Researcher: The target is large ribosomal subunit protein eL30 from Saccharolobus solfataricus: MIKVSEQQVSFEGELKSLLKTGKVIFGAKRAIKYIKLSKVKMVIVASTLRGDLKQDIMHYAKLSNIPVYEYKGSGWDLGTLCGKPFMISTISIIDEGDSKILDIIKER

The starting antibody Fv is: VH: QVQLVQSGAEVKKPGASVKVSCKASGYTFTDHHLHWVRQAPGQGLEWMGYISPKKGEAKYNEKFKGKATMTSDTSASTAYMELSSLRSDDTAVYYCARGMAQSNALDYWGQGTTVTVSS VL: DIVMTQSPSTLSASVGDRVTITCKASQSVLIFLAWYQQKPGKAPKLLISDATTLQSGVPSRFSGSGSGTEFTLTISSLQPDDFATYFCQQSFEYPYTFGQGTKLEIK

The predicted pose of the binder on its target:
Amino acid sequence: MIKVSEQQVSFEGELKSLLKTGKVIFGAKRAIKYIKLSKVKMVIVASTLRGDLKQDIMHYAKLSNIPVYEYKGSGWDLGTLCGKPFMISTISIIDEGDSKILDIIKER
Amino acid sequence: QVQLVQSGAEVKKPGASVKVSCKASGYTFTDHHLHWVRQAPGQGLEWMGYISPKKGEAKYNEKFKGKATMTSDTSASTAYMELSSLRSDDTAVYYCARGMAQSNALDYWGQGTTVTVSS
Amino acid sequence: DIVMTQSPSTLSASVGDRVTITCKASQSVLIFLAWYQQKPGKAPKLLISDATTLQSGVPSRFSGSGSGTEFTLTISSLQPDDFATYFCQQSFEYPYTFGQGTKLEIK
């Protein structure tokens, strides 16, 4: 018997905690803007994020030493996890609140 | 329906302590930070800090460290703020307010507790 | 601490007027700016979160705009119920500072 990815379970729980007490900004274009200002602690991108926007996010995040987490599901899946009636391709984390979301990206 | 109900007005002498309570209902108490804001007579609003009921940890405005102690009791869905070594300039209305998801703007407020410090 | 400066400090206006209140931050607060209304003897009431998001139950004549360091609250057609003191607050960086307030009075 093989367990399914524990990282995805941890991610969903920490995302919900992030949204309750943390501070976030949605949207890829706003993410690029605030990454350039070095005001973002981490960015989450959905698998369906447009290639040009993802390329820009990866580029500017690297320049600012901002980690990017690539969520395996679609923008619709991410929107549903956030309790929103619209797709969400990108989440900029300004403050993690009570969550441990910033810890999910560490390589172990 | 979200509601924050605070304890009643207090009159204290200089040097005393007071403990203000804020009972929450209509939402999951551990899902939000509870903030404290003061308003001296005729003055503006001043953020004092918050308590995280989930973590049992407080975050203070440095100005109020040593003056205020913020705690919570999850089983009673109640937040508390204790003010120590009261002085006349601690006379104010003290509000509790709930931090909203995703921004921590203060979406629901208690009715306020007037603390009067006089000799 | 981030200083929030409101202007004007007092505003006199008539019912039906369009009024604008400005809030300036000493450094960028991104979008984390809220507007509150407070009437005498009452707790503040949240009108706008995240600079532009109108709260449920708040009349559509209220709107917010801006980002970064400069923000405005606009009442498109002033009503009698709108006479109050208005505060901005940043929630980007601790401590979450308020502006000093704008008292809106009927002329």

Where do they meet?

Modeller: All structures and binding outcomes here are computed rather than measured. Numbering is sequential along each chain; antibody residues are marked heavy or light, and unmarked ones are the target's.

The site centres on a helix ending in L19, K20 and T21, the turn at G22, and the strand from K23 to F26. Heavy CDR3 lies along this stretch, while the other heavy loops reach K20 and D98. The light chain covers K23, I25, Y34, K39 and I94.

Researcher: Heavy A101 rests on K20, and heavy Q102 on L19, V24 and F26. Light L30 and F32 share I25 and I94. Does combining heavy A101W and Q102Y with light L30R and F32V reduce binding?

Modeller: Yes, predicted binding falls sharply, and the start remains the working design. The mutant has no reliable placement, so contacts cannot tell us which swap is responsible.

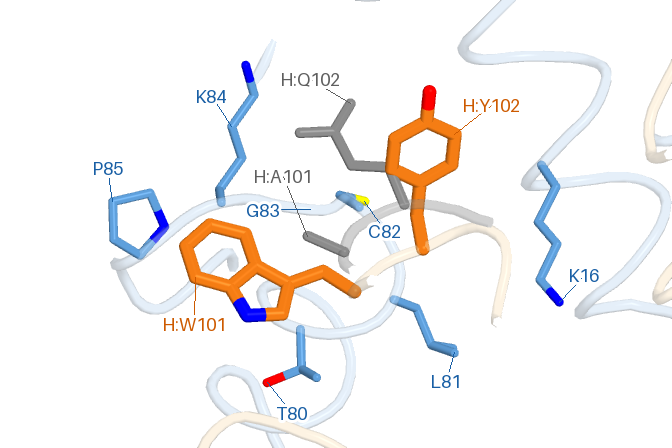
Heavy Q102Y and A101W near target C82, K84 and P85, with the earlier binder overlaid on the new pose, old side chains gray, new ones orange and target residues blue. In every panel, a dashed line is a polar contact in that particular model; only those that persist from model to model count as bonds in the text.

Researcher: Heavy H32 grazes T21, light I31 and F92 touch I25 and I94 respectively, and light Y96 hydrogen-bonds to K23. With heavy H32L and light I31D, F92L and Y96D, which way would binding move?

Modeller: Probably nowhere; the prediction is flat, so nothing is kept. Heavy L32 meets K20, light D31 pairs with R30 and bonds to Y34, and light L92 reaches K39. Light L30 leaves I25 and I94, so lost hydrophobic packing may offset the gains.

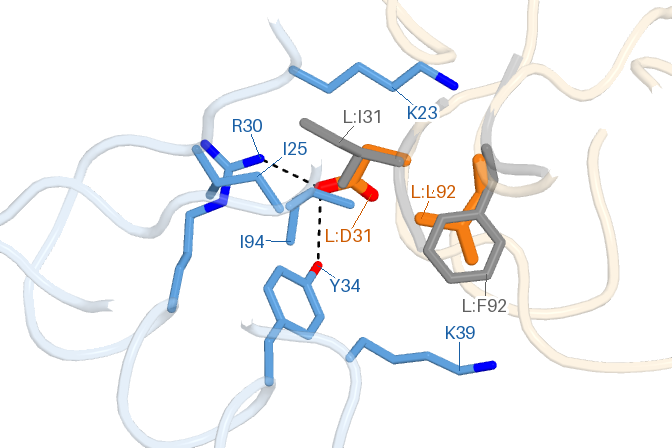
Light F92L and I31D with target I25, R30, Y34 and K39.

Researcher: Heavy D31 forms a salt bridge with K20, heavy K54 bonds to S17, heavy N104 bonds to the T21 backbone, and light F92 touches I94. Is binding enhanced by heavy D31Q, K54T and N104H with light F92E?

Modeller: No, it is predicted to be essentially unaltered. Light E92 and E93 pair with K39, but heavy Q31 offers K20 a hydrogen bond in place of the salt bridge, and the S17 bond goes. The changes may cancel.

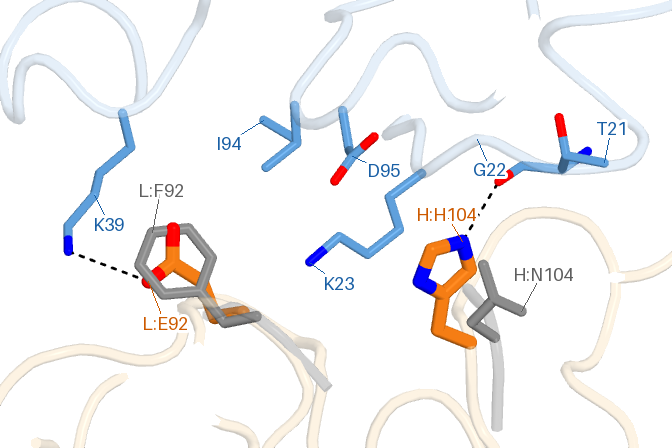
Light F92E and heavy N104H with target T21, K23 and K39.

Researcher: Heavy Q102 makes backbone hydrogen bonds with L19 and V24, and heavy S103 skims G22 and K23. Do heavy Q102S and S103E reduce binding, together with heavy K54N at the S17 contact and light L30A over I25, Y34, K39 and I94?

Modeller: Yes, modelled binding drops. Heavy E103 gains a backbone bond to G22, but heavy S102 loses V24 and F26, and light A30 retains only Y34. The shorter side chains probably leave too much hydrophobic surface uncovered.

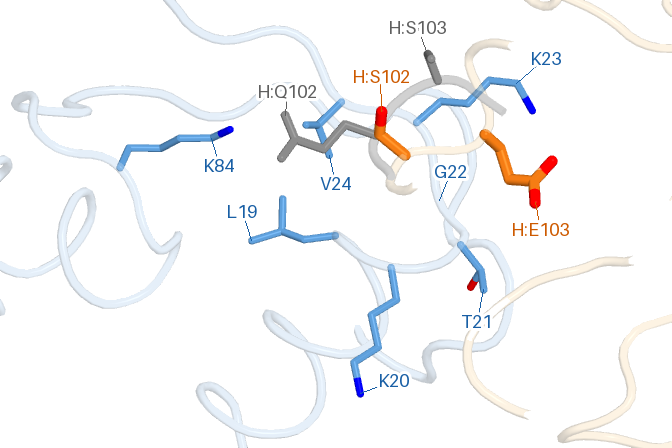
Heavy Q102S and S103E with target L19, G22, K23 and V24.

Researcher: Suppose heavy A101, against K20, is the only residue changed. Where would heavy A101Y take binding?

Modeller: Slightly upward in the prediction, and this mutant becomes the working design. The tyrosine still lies against K20, and its ring may cover more of the lysine's hydrocarbon stem.

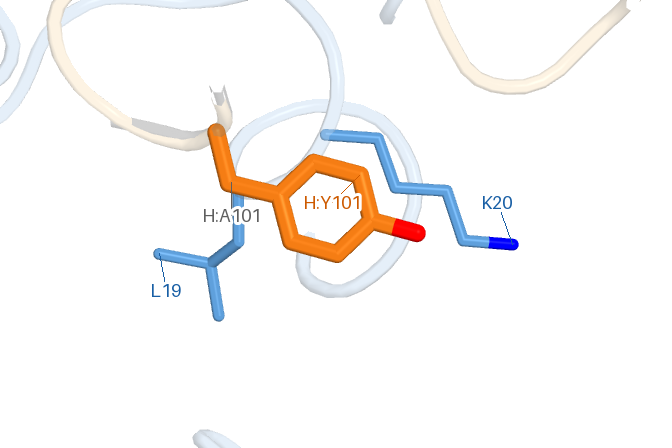
Heavy A101Y with target L19 and K20.

Researcher: Heavy Q102 sits against L19, V24 and F26. Is binding enhanced by heavy Q102E?

Modeller: No, computed binding is about the same, and the swap is left out. Glutamate preserves the packing and backbone bonds and adds a salt bridge to K84. The cost of removing water from those charges may absorb the benefit.

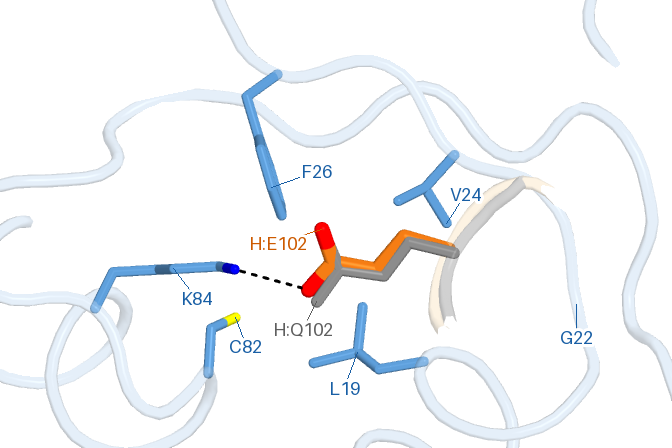
Heavy Q102E with target L19, V24, F26 and K84.

Researcher: Heavy Y101 touches K20, heavy Q102 holds L19 and V24, light I31 touches I25, and light Y96 bonds to K23. Do heavy Y101A and Q102G with light I31P and Y96D reduce binding?

Modeller: No, predicted binding holds. Heavy G102 keeps only the L19 backbone bond, while light P31 still meets I25. New hydrogen bonds from light S28 and L30 to Y34 may compensate.

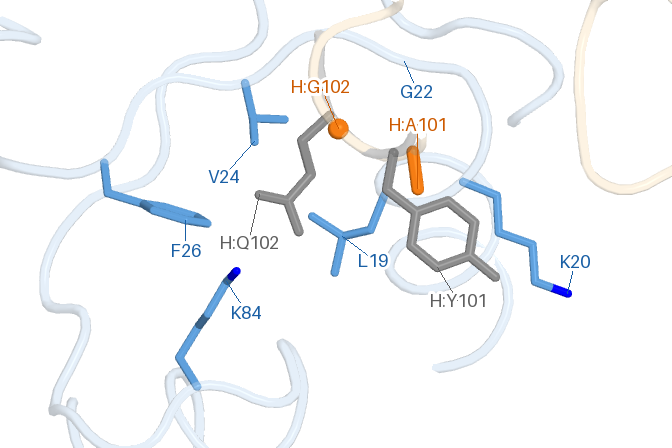
Heavy Q102G and Y101A with target L19, K20 and V24.

Researcher: Heavy Y101 and Q102 cover K20 and the L19, V24 and F26 patch. Heavy N104 bonds to T21, and the light S91 backbone to K23. If the design acquires heavy Y101E, Q102E and N104Q with light S91T, where would binding go?

Modeller: Most likely a little upward, by the prediction, and all four swaps enter the working design. Heavy E101 pairs with K20, which loses its bridge to heavy D31, and heavy E102 pairs with K84. Heavy Q104 bonds to the K20 and G22 backbones and lies against T21 and K23; light T91 keeps the K23 bond. Acids plausibly suit these lysines, though no single swap can take the credit.

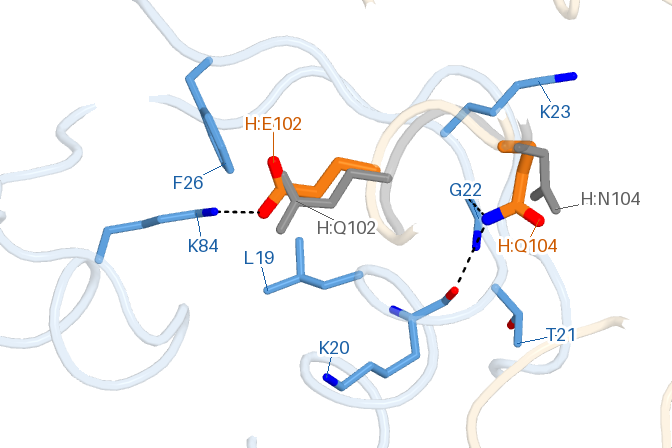
Heavy Q102E and N104Q with target K20, G22, K23 and K84.

Researcher: Heavy E101, E102 and Q104 now hold those lysines and the turn, and light F92 touches K23 and I94. Is binding enhanced by heavy E101A, E102G and Q104H with light F92L?

Modeller: No, it is predicted to be diminished. Both glutamate bridges disappear, heavy G102 releases V24 and F26, and light L92 trades I94 for K39. Heavy D31 regains its K20 bridge, apparently too little to compensate.

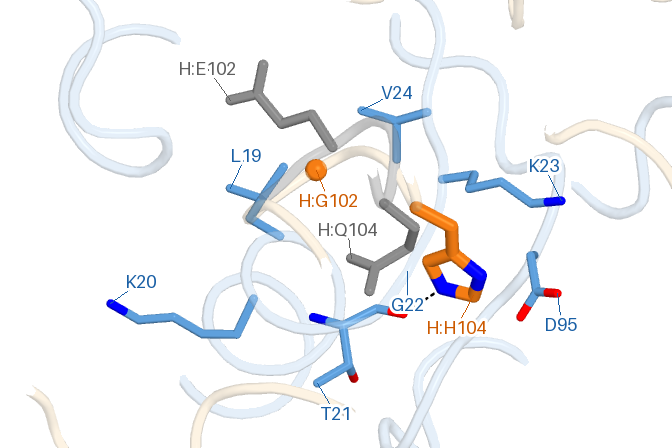
Heavy E102G and Q104H with target L19, T21, K23 and V24.

Researcher: Heavy H33 contacts T21 and D98, heavy M100 brushes K20, heavy Q104 holds the turn, and light I31 meets I25. Which way would heavy H33I, M100E and Q104G with light I31Q move binding?

Modeller: Steeply downward, the prediction suggests. No trustworthy complex emerges, so it is only an inference that too many supports go at once.

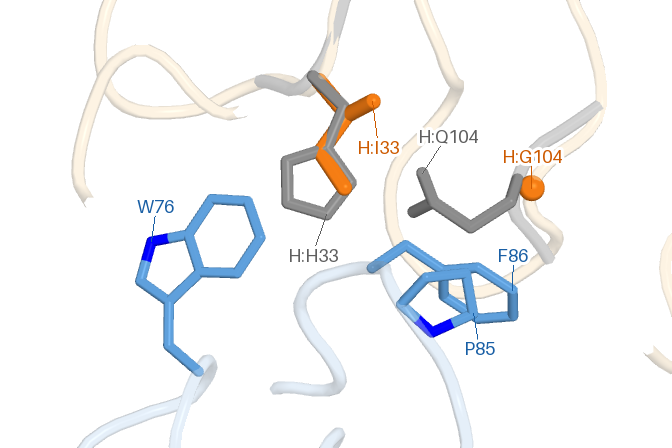
Heavy H33I and Q104G near target W76, P85 and F86, with the earlier binder overlaid on the new pose.

Researcher: Heavy E102 reaches K84, heavy Q104 the turn, light L30 both Y34 and K39, and light Y96 bonds to K23. Is binding enhanced by heavy E102D and Q104N with light L30E and Y96Q?

Modeller: No, expected binding is greatly diminished, and the docking is uncertain. Shorter reach in heavy CDR3 or a charge at light 30 could matter, but there are no dependable contacts to check.

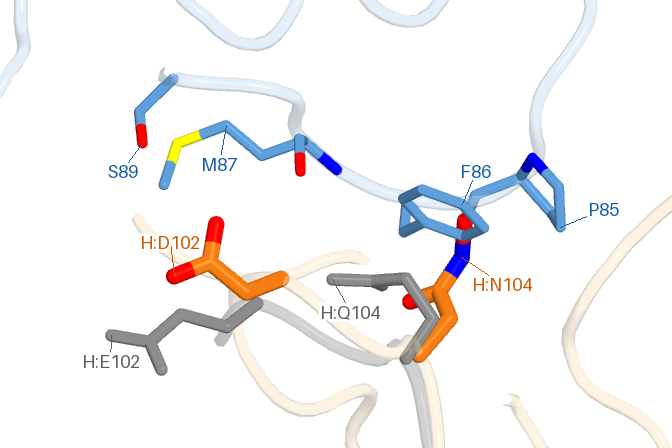
Heavy E102D and Q104N near target P85, F86 and M87, with the earlier binder overlaid on the new pose.

Researcher: Heavy D31 leans on K20, and light F92 on I94 while bonding to K23. Do heavy D31Y and light F92D reduce binding?

Modeller: Yes, severely in the prediction, with no convincing arrangement of the partners. Both positions tolerate other swaps in an earlier mutant, so these particular side chains or the changed background may be responsible.

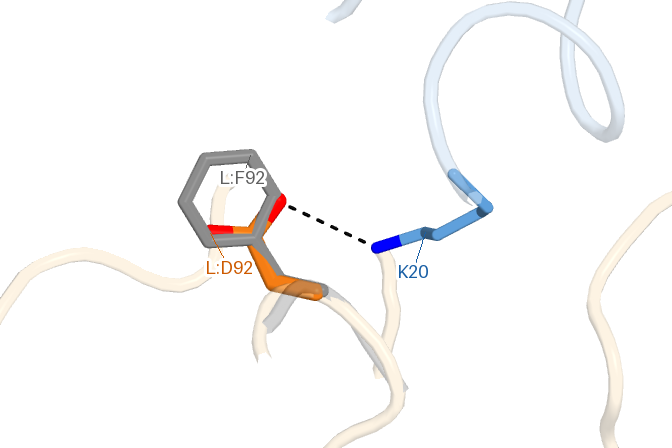
Light F92D near target K20, with the earlier binder overlaid on the new pose.

Researcher: Heavy H32 only grazes K20 and T21, and light Y96 hydrogen-bonds to K23. Given heavy H32L and light Y96D, where would binding head?

Modeller: Upward, as modelled, and both join the working design. Heavy L32 settles against K20, heavy D31 recovers its salt bridge, heavy E101 meets L19, and light L30 returns to I25. Light D96 hardly reaches K23, and heavy Q104 loses its G22 bond. Closer packing around K20 may explain the gain, but the swaps are not separated. The same pair appears in an earlier neutral mutant, so context seems to matter.

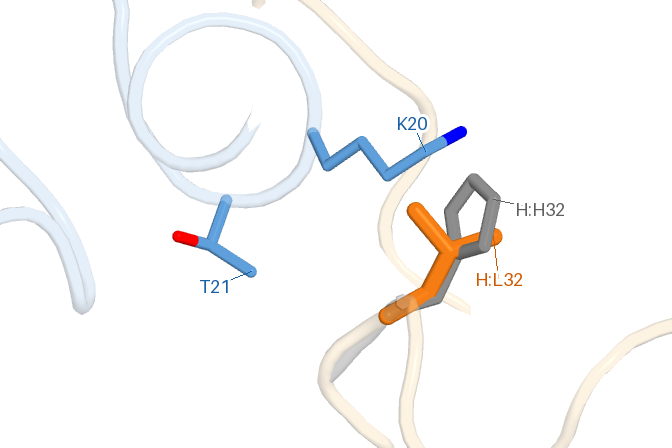
Heavy H32L with target K20 and T21.

Researcher: Heavy K54 now just skims S17 and D98, while heavy E102 bonds to the L19 and V24 backbones and pairs with K84. Is binding enhanced by heavy K54R and E102P?

Modeller: No, predicted binding is much diminished. Heavy R54 stays peripheral. Heavy P102 keeps V24 and F26 but loses L19 and its K84 bridge. Proline has no backbone NH to donate and restricts the loop's shape, making it the likelier cause.

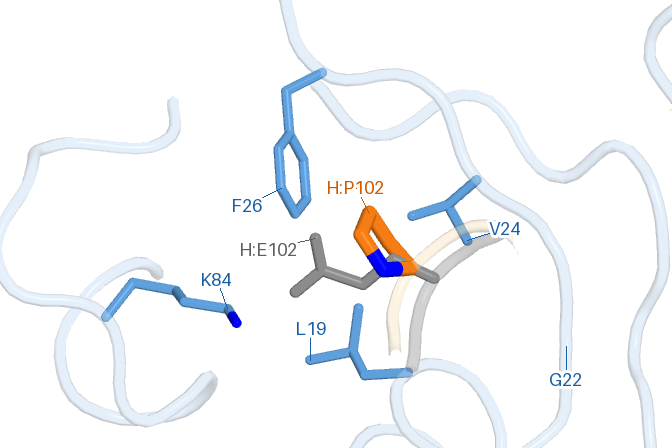
Heavy E102P with target L19, V24, F26 and K84.

Researcher: Heavy L32 touches K20, heavy E102 spans L19, V24, F26 and K84, and heavy Q104 and light T91 meet K23. Do heavy L32H, E102G and Q104G with light T91S reduce binding?

Modeller: Yes, computed binding falls. Light S91 keeps its backbone bond, but the glycines give up their positions' packing, heavy H32 withdraws from K20, and heavy E101 loses its salt bridge. A more flexible loop with less surface probably fits less well.

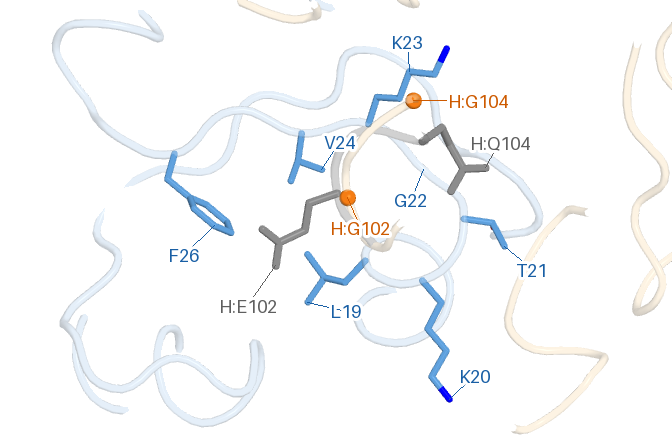
Heavy E102G and Q104G with target L19, T21, K23 and F26.

Researcher: Light I31 lies against I25. With light I31G alone, which direction would binding take?

Modeller: Downward, the model indicates. Glycine loses I25 and scarcely reaches Y34, while light L30 slips off I94. The isoleucine seems both to cover the strand and to steady its neighbour.

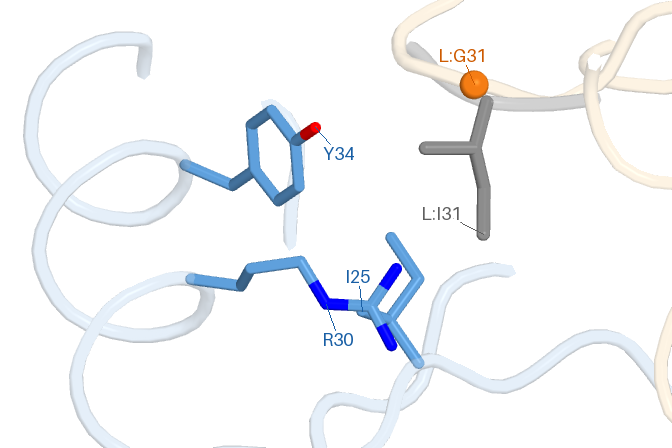
Light I31G with target I25, R30 and Y34.

Researcher: Heavy L32 meets K20, heavy E102 bridges to K84, heavy S103 brushes the turn, and light T91 bonds to K23. Is binding enhanced by heavy L32H, E102L and S103N with light T91S?

Modeller: No, it is diminished in the prediction. Heavy L102 retains the backbone bonds and hydrophobic contacts but cannot pair with K84. Heavy E101 switches its bridge from K20 to K84, and heavy H32 leaves K20. A looser hold on K20 is a plausible cause.

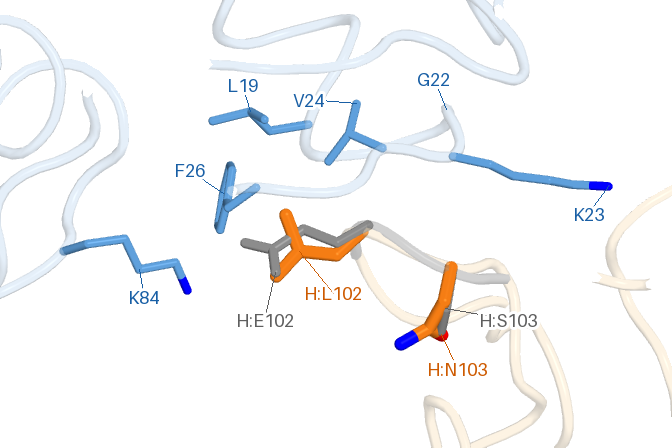
Heavy E102L and S103N with target L19, V24, F26 and K84.

Researcher: Heavy H33 bonds to D98, heavy E101 pairs with K20, light L30 covers I25, Y34, K39 and I94, and light T91 bonds to K23. Do heavy H33R and E101S with light L30V and T91S reduce binding?

Modeller: No, it is expected to hold, and the working design stays. Heavy R33 forms a salt bridge with D98 and bonds to the T21 backbone. That may balance heavy S101 losing the K20 bridge and light V30 losing I25 and I94.

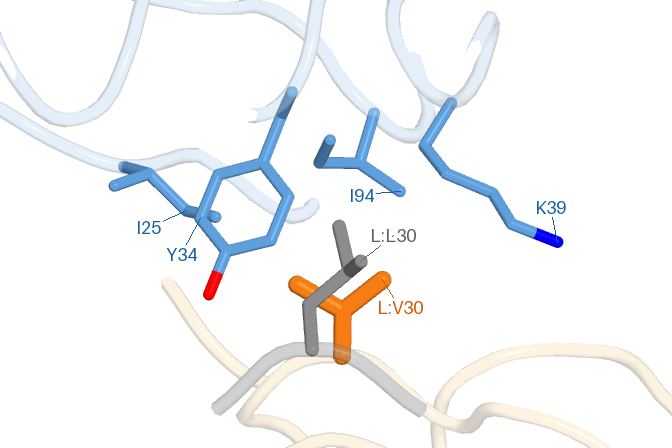
Light L30V with target I25, Y34, K39 and I94.

Researcher: Heavy E102 lies across L19, V24 and F26 to reach K84, and light Y94 rests on K23. Is binding enhanced by heavy E102Y and light Y94W?

Modeller: No, modelled binding is essentially unaltered. Heavy Y102 keeps the backbone bonds and packing, lies against K84 and bonds to the C82 backbone. Light W94 adds a hydrogen bond to D95. These may substitute for the salt bridge.

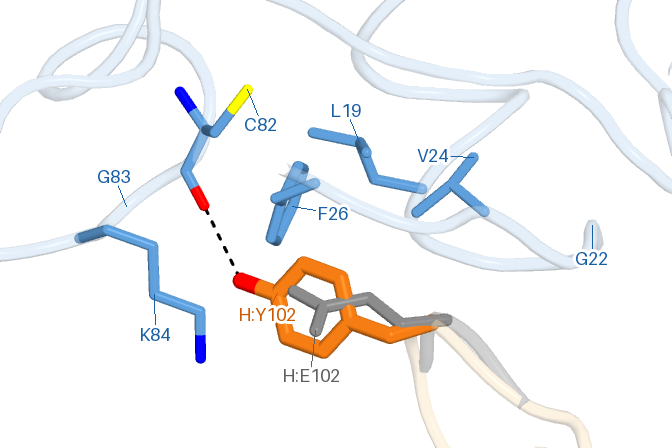
Heavy E102Y with target V24, F26, C82 and K84.

Researcher: Which design comes out best overall?

Modeller: The one carrying heavy H32L, A101E, Q102E and N104Q with light S91T and Y96D. It is predicted to bind far better than the start, with a confidently modelled interface. Its sequence is: VH: QVQLVQSGAEVKKPGASVKVSCKASGYTFTDLHLHWVRQAPGQGLEWMGYISPKKGEAKYNEKFKGKATMTSDTSASTAYMELSSLRSDDTAVYYCARGMEESQALDYWGQGTTVTVSS VL: DIVMTQSPSTLSASVGDRVTITCKASQSVLIFLAWYQQKPGKAPKLLISDATTLQSGVPSRFSGSGSGTEFTLTISSLQPDDFATYFCQQTFEYPDTFGQGTKLEIK

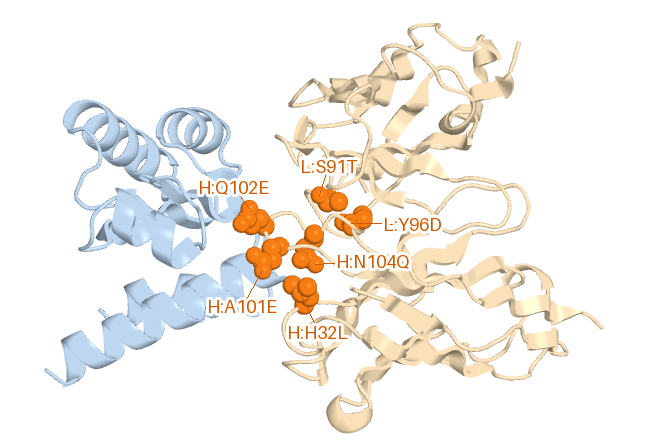
The whole final complex, with the target pale blue, the binder pale orange and side chains that differ from the start as orange spheres.

Researcher: What does this target want from a binder?

Modeller: The predictions favor a heavy CDR3 that pairs its backbone with L19 and V24 through heavy 102, with a side chain long enough to cover F26. Glutamate there also reaches K84, though glutamine and tyrosine fare comparably. Around K20, they favor acids at heavy 31 and 101 and leucine at heavy 32, whose gain comes together with light D96. Heavy Q104 covers T21 and K23, and heavy 33 suits a hydrogen-bond donor for D98, such as histidine or arginine.

On the light chain, they favor hydrophobic side chains at 30, 31, 32 and 92 over I25, Y34 and I94, with backbone bonds from light 91 and 92 to K23.

They argue against glycine at light 31 and, less directly because those swaps come in groups, against proline at heavy 102, trimming several heavy CDR3 side chains together, or a charge at light 30. An added salt bridge alone need not improve predicted binding, so preserve the packing and backbone bonds around it.